The target is a cyclophilin-like fold protein from Streptomyces.

Target sequence: MKVALRVGDTTTQATLTDNATARAFATTLPVTVEMSDMLERELYGALPEPLPVAEKNRQTDYQAGQLVYWPPGPGLAVYYKHAGPPVPAPGMVVLGTIDGGLDAFTGHDGTAKVTIDRTG

Starting minibinder: MKLGKESKSDALIELLYALKAGDSDADEILESLRDDLSEDVFKRLKDKIDEYYNKNSKDRFKIMRQFSKEVEKVLEEDEQ

Predicted complex (target, then binder):
Amino acid sequence: MKVALRVGDTTTQATLTDNATARAFATTLPVTVEMSDMLERELYGALPEPLPVAEKNRQTDYQAGQLVYWPPGPGLAVYYKHAGPPVPAPGMVVLGTIDGGLDAFTGHDGTAKVTIDRTG
Amino acid sequence: MKLGKESKSDALIELLYALKAGDSDADEILESLRDDLSEDVFKRLKDKIDEYYNKNSKDRFKIMRQFSKEVEKVLEEDEQ
């Protein structure tokens, strides 16, 4: 499944991972998340409702281009750069991979609204 | 306890994620940094942690953002 991420005047696409958390996330779309830059590697913001999580799907590693769910928030993050240490255990769930255009997520000095919706 | 530069940076990042997780360990991690932070920095971080735990979820995101910026500032100052 493909989704569009709109931030400012730029729209990028992501392909959702085939897992239960990502499928549940897809049912909540469209969603707008107010995000803030953290550590010059990610945009992070709160989701209104928690998503189901299987503990085996939680991981501490991330890659640039990943859309992830942070269970304790509950929160959504876009990693646009791989820098610094992994996130602490037990970690987060990967929801999908952004197909390109990661520069759209850089350079935000305050909060940025990111709207995510199905492309189809 | 005195920490090296990389250990201090790792502990500050761990503190940020502990707060983000809503974990009670944030106070313990901050206390472990007491000897590695100025009294002023320690107090500002402690005040934000206390504020975070006393607010609803909407206010918590705002406080988390402010805390994250304070941690980033401390990390940048240590690199100079």

Every structure and outcome here comes from a prediction, and none has been measured in an experiment.

## Trial 1: F61L

Each trial edits the parent, the best design so far, which for now is the starting sequence. F61, in the binder's helix 4, rests against the target's Y44 and G45. With F61L, the prediction comes out about level, so the parent stays. Leucine settles against the target's E34, M35, S36 and T111 instead, apparently trading one patch for another of similar value.

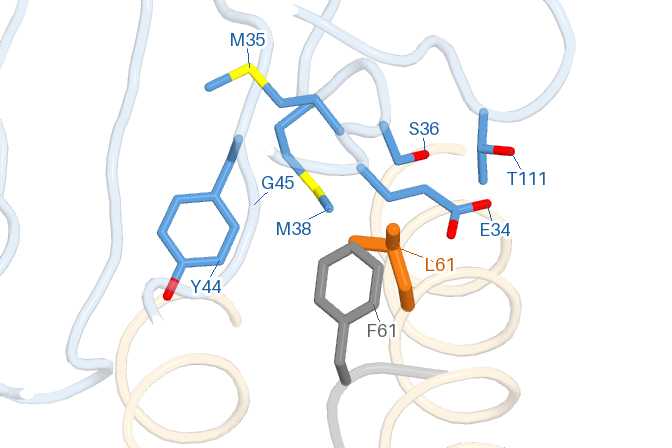
F61L near target E34, M35, S36 and Y44, with the old side chain gray, the new one orange and target residues blue. In every panel, a dashed line is a polar contact in that particular model; the text counts only contacts that most of the models share.

## Trial 2: K20R

The binder's K20, in helix 1, lies against the target's M38, Y44 and W70 and forms a salt bridge with E42. K20R comes out ahead in the prediction and becomes the parent. Arginine keeps the salt bridge and the contacts with M38 and Y44, while binder Y17 gains M38 and binder I13 gains P88. Its broad, flat charged group may suit a site that mixes acidic and aromatic residues.

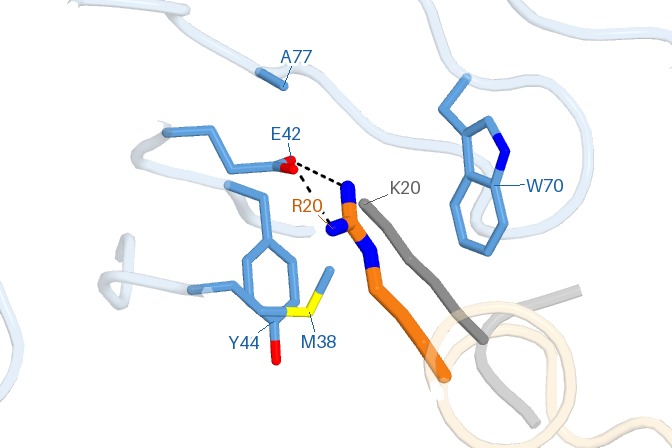
K20R with target M38, E42, Y44 and W70.

## Trial 3: Y17Q

Y17, also in helix 1, hydrogen-bonds to the target's R41, E42 and Y79 while its ring meets M38, W70, V87 and P88. Y17Q falls behind the parent, and the model finds no reliable placement for the binder. Glutamine can form hydrogen bonds, but it probably cannot both fill this space and reach the same partners.

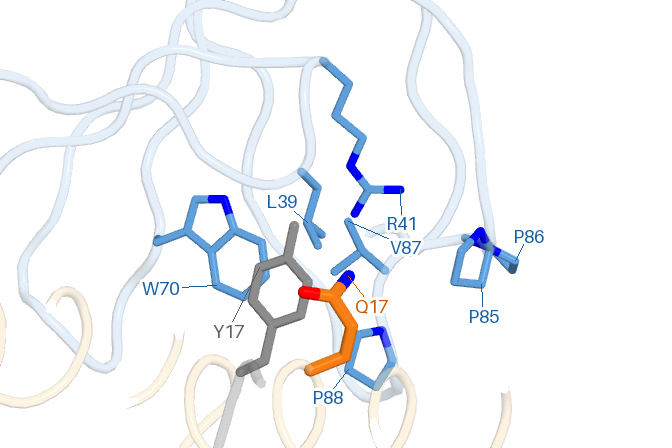
Y17Q with target R41, W70, V87 and P88.

## Trial 4: L16I

The binder's L16 sits against the target's L39. The prediction puts L16I behind. Isoleucine only grazes L39, and binder I13 loses P88. The two side chains are the same size, but isoleucine branches next to the backbone, which likely leaves less of its bulk within reach of the target.

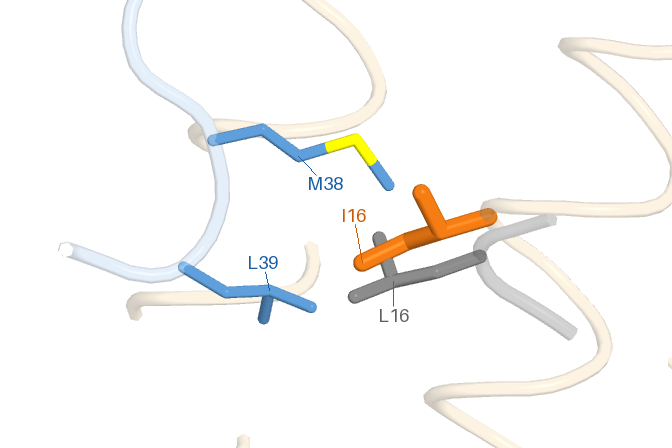
L16I beside target M38 and L39.

## Trial 5: R20M

R20M puts an uncharged chain in place of the arginine that pairs with the target's E42 and touches M38 and Y44. It comes out behind. Methionine lies against Y44 and W70 but cannot make the salt bridge, suggesting that nonpolar contact alone does not make up for the charge.

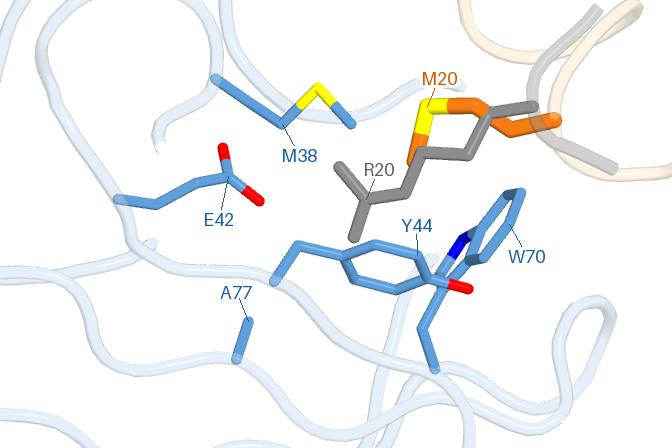
R20M with target M38, E42, Y44 and W70.

## Trial 6: F61L/K62E/E72M

All three edits fall in helix 4. In this parent, F61 touches the target's S36, Y44 and T111, and K62 has no lasting partner. E72 touches L39 and hydrogen-bonds to its backbone, but also sits near the target's negatively charged E40.

The combination finishes about even and is not kept. L61 meets E34, M35, S36 and T111, E62 stays unengaged, and M72 lies against L39 and E40. The edits could each be neutral, or their effects could cancel.

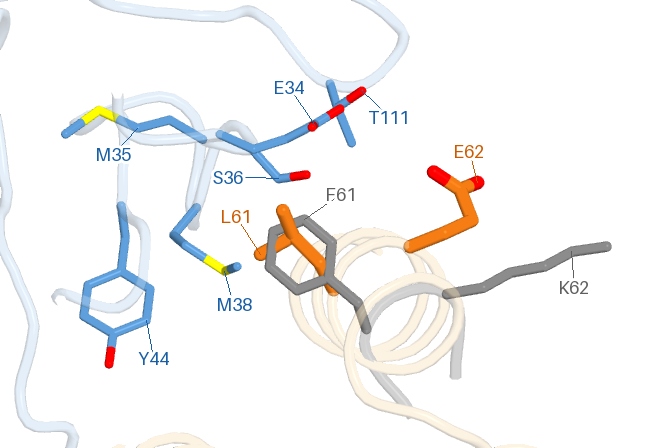
F61L and K62E with target E34, M35, S36, Y44 and T111.

## Trial 7: A21Y

The binder's small A21 just brushes the target's P72. A21Y trails the parent in the prediction. Tyrosine reaches W70 and P72 and hydrogen-bonds to the backbone of G91, but the binder shifts, and its I13, R20 and F61 lose P88, M38 and S36, respectively. Making room for the ring seems to cost more than the new contacts return.

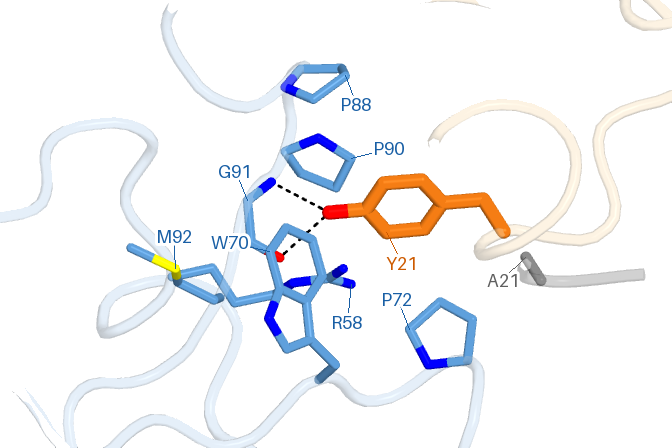
A21Y with target W70, P72 and G91.

## Trial 8: R65S

From helix 4, R65 hydrogen-bonds to the backbone of the target's D109, in a loop. With R65S, the design comes out behind. Serine bonds to the target's S36 instead, while binder I13, Y17 and F61 each give up a contact. The long reach to the loop may help hold the binder in position.

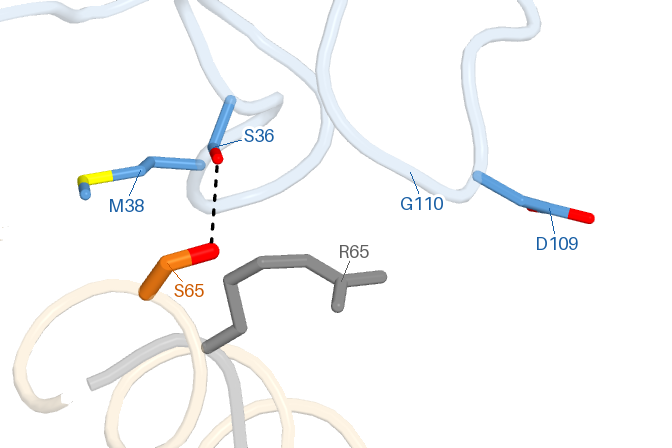
R65S with target S36, D109 and G110.

## Trial 9: R20L

R20L replaces the arginine that contacts the target's M38, Y44 and E42 with a branched nonpolar residue. The prediction places it behind, with no dependable binding arrangement. There are no new contacts to interpret, but leucine, like methionine, offers E42 no opposite charge.

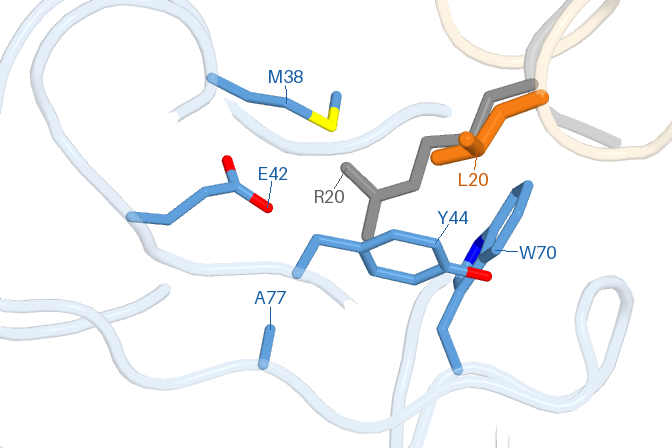
R20L with target M38, E42, Y44 and W70.

## Trial 10: R65Q

R65Q gives position 65 a medium-length polar side chain in place of the arginine bonded to the target's D109 backbone. It comes out behind the parent. Glutamine touches S36 without keeping that bond, and binder E76 ends up near the like-charged target E40. Serine and glutamine together suggest that arginine's length, charge or both matter here.

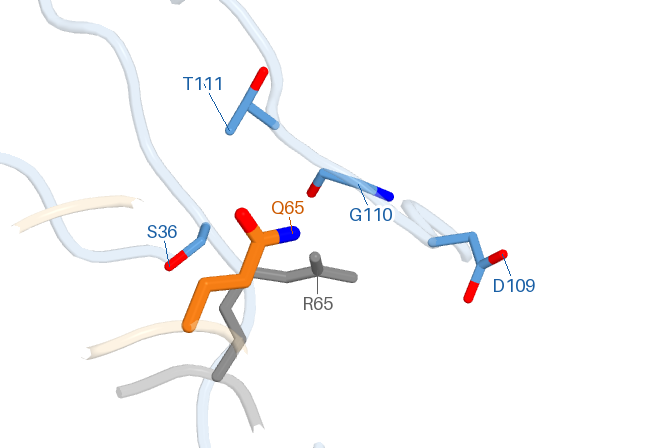
R65Q with target S36, D109 and T111.

## Trial 11: R20H

R20H sets a small aromatic ring where arginine meets the target's M38 and Y44 and pairs with E42. This design lands far behind, and the model cannot settle on a placement. Histidine is shorter and mostly uncharged at neutral pH. Every replacement without a firm positive charge has fared worse, which points to the salt bridge.

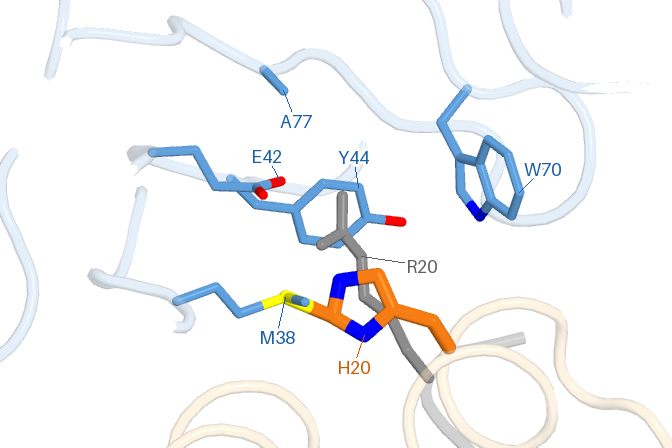
R20H with target M38, E42, Y44 and W70.

## Trial 12: E72M

E72M is now the only edit, replacing the glutamate that touches the target's L39, bonds to its backbone and lies close to E40. It comes out ahead and is carried forward. Methionine rests on L39 and E40, and binder R65 gains a hydrogen bond to S36. Removing the repulsion while covering L39 plausibly outweighs the lost backbone bond. In trial 6, the accompanying edits may have masked this benefit.

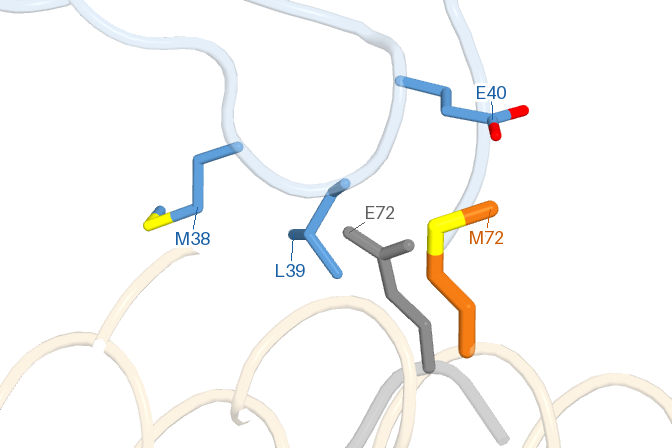
E72M beside target M38, L39 and E40.

## Trial 13: S9L/L16V/Y17L

These edits run along helix 1. S9 skims the target's P85, and L16 touches M38 and L39. Y17 bonds to R41, E42 and Y79 amid M38, W70, V87, P88 and M92. The prediction leaves S9L/L16V/Y17L far behind, without a trustworthy model of the complex. Losing the tyrosine's hydrogen bonds is a likely contributor, though this trial cannot separate the edits.

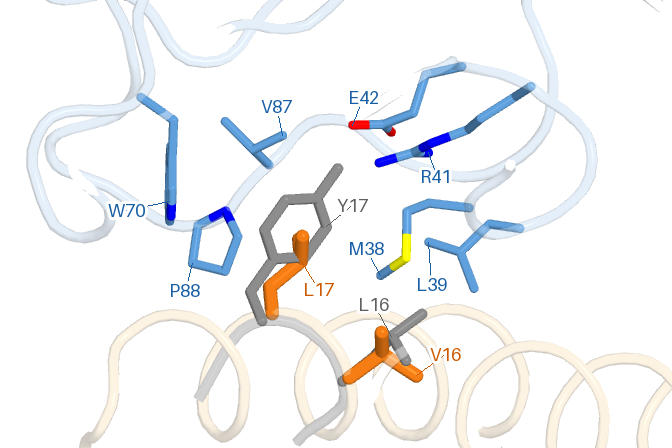
Y17L and L16V with target M38, L39, R41, E42 and W70.

## Trial 14: I13V

The binder's I13 touches the target's L39, P85 and P88. Trimming it by one carbon with I13V makes little difference to the prediction, and the parent stays. Valine keeps L39 and P85, so the lost contact with P88 appears dispensable here.

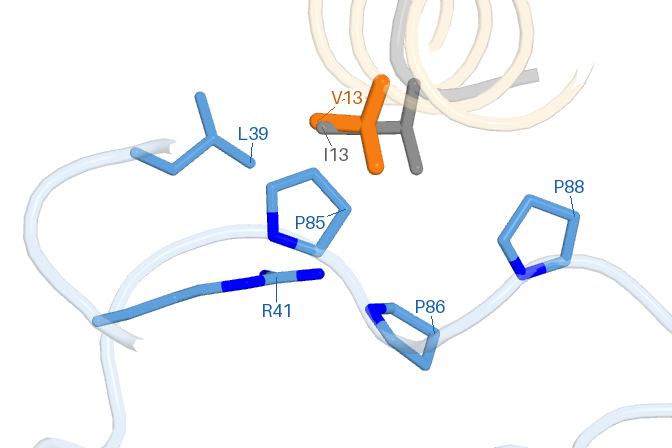
I13V with target L39, P85 and P88.

## Trial 15: F61L

F61L returns in the parent carrying R20 and M72, where F61 touches the target's E34, S36, Y44 and T111. It comes out behind. Leucine keeps all but E34, and binder R65 swaps its bond to S36 for one to the backbone of H108. The larger ring may support the arrangement that this parent adopts.

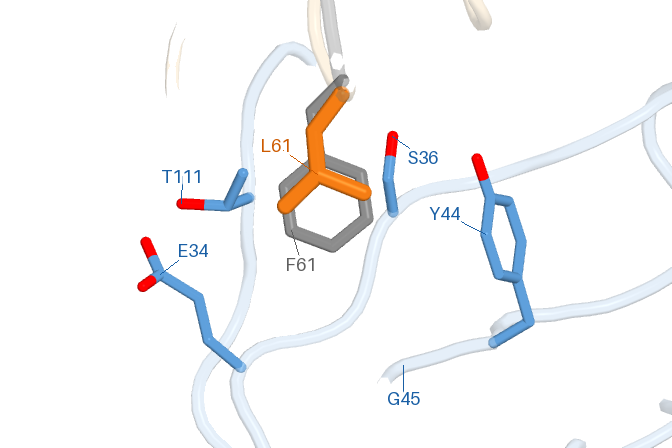
F61L with target E34, S36, Y44 and T111.

## Trial 16: S9M/D10M/I13M

In helix 1, S9 and D10 only graze the target's P85, while I13 touches L39, P85 and P88. S9M/D10M/I13M comes out ahead in the prediction and becomes the parent.

M9 covers P85 and P86, M10 covers P86 and P88, and M13 retains P85. Binder M72 now reaches P85 too. Long, flexible, nonpolar chains probably suit these proline rings better than short polar ones do, although no single edit can take the credit.

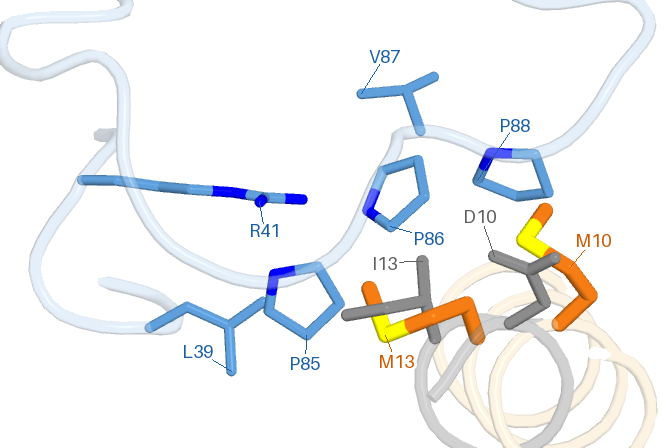
I13M and D10M with target L39, P85, P86 and P88.

## Trial 17: F61L

In the new parent, F61 spans the target's E34, M35, S36, Y44 and T111. Here F61L comes out far behind. Leucine loses Y44 despite gaining a backbone hydrogen bond to S36, and over in helix 1, M9 and M10 lose contacts with the proline loop. An edit that was neutral at the start is now costly, perhaps because the ring helps position the whole binder.

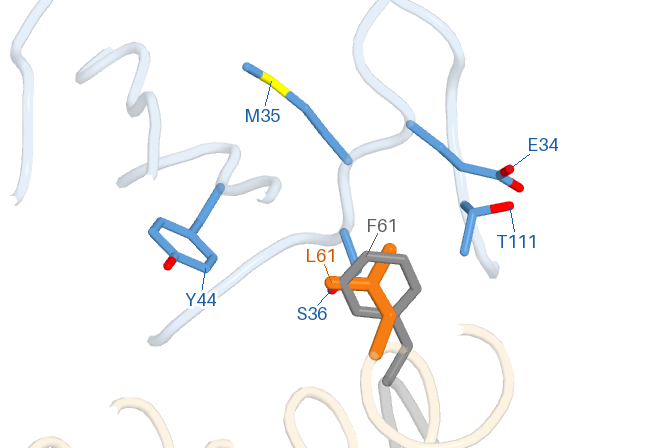
F61L with target E34, M35, S36, Y44 and T111.

## Trial 18: L16V

L16V shortens the binder leucine that rests on the target's M38 and L39. The prediction drops it far behind the parent. Valine makes no consistent contact, and binder M9, M10 and Y17 lose P86, P88 and M38, respectively. As with isoleucine, a side chain that branches near the backbone seems unable to match leucine's reach.

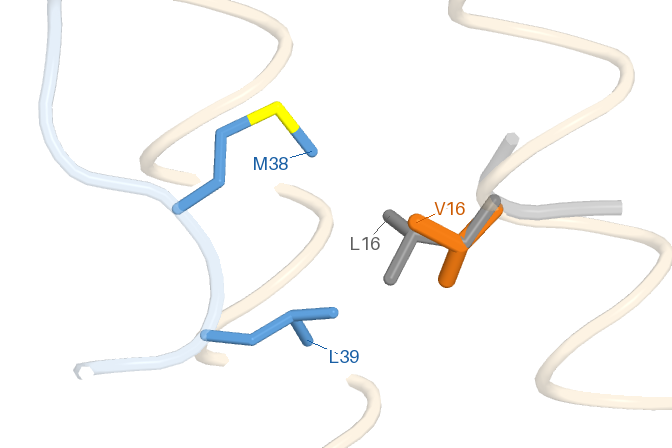
L16V beside target M38 and L39.

## Trial 19: E6K/E14D/S38A

The binder's E6, in helix 1, and S38, in a loop, have no stable contact with the target, and its E14 just brushes P88. Together, E6K/E14D/S38A come out behind. The new residues are no more engaged than the old, yet M9, M10 and M72 lose contacts with the proline loop. The edited residues' own contacts do not explain the result.

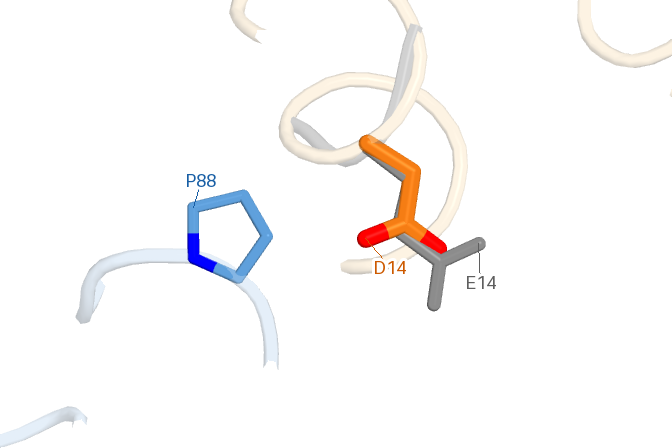
E14D near target P88.

## What the target wants

The best design is the one from trial 16, which carries S9M/D10M/I13M/K20R/E72M. It comes out far ahead of the start, with a confidently predicted interface.

Final sequence: MKLGKESKMMALMELLYALRAGDSDADEILESLRDDLSEDVFKRLKDKIDEYYNKNSKDRFKIMRQFSKEVMKVLEEDEQ

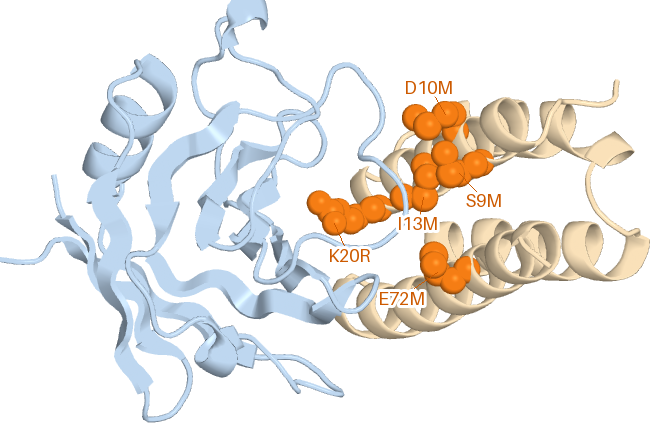
The final complex, with the target pale blue, the binder pale orange and side chains that differ from the start as orange spheres.

In helix 1, the predictions favor tyrosine at 17, bonding to the target's R41, E42 and Y79, and a long positive side chain at 20, preferably arginine, to pair with E42. Leucine at 16 reaches M38 and L39. Methionines at 9, 10 and 13 are favored as a group, covering the target's P85, P86 and P88.

In helix 4, they favor phenylalanine at 61, spread across Y44 and the strand from E34 to S36, and arginine at 65, which bonds to S36 in the final model. Position 72 does better with methionine against L39 than with a negative charge near E40.

The predictions argue against uncharged residues at 20, isoleucine or valine at 16, giving up the ring at 17, shorter side chains at 65 and a bulky ring in place of alanine at 21. They also favor rechecking an apparently harmless edit in each new parent, since F61L grows more costly as the rest of the interface improves.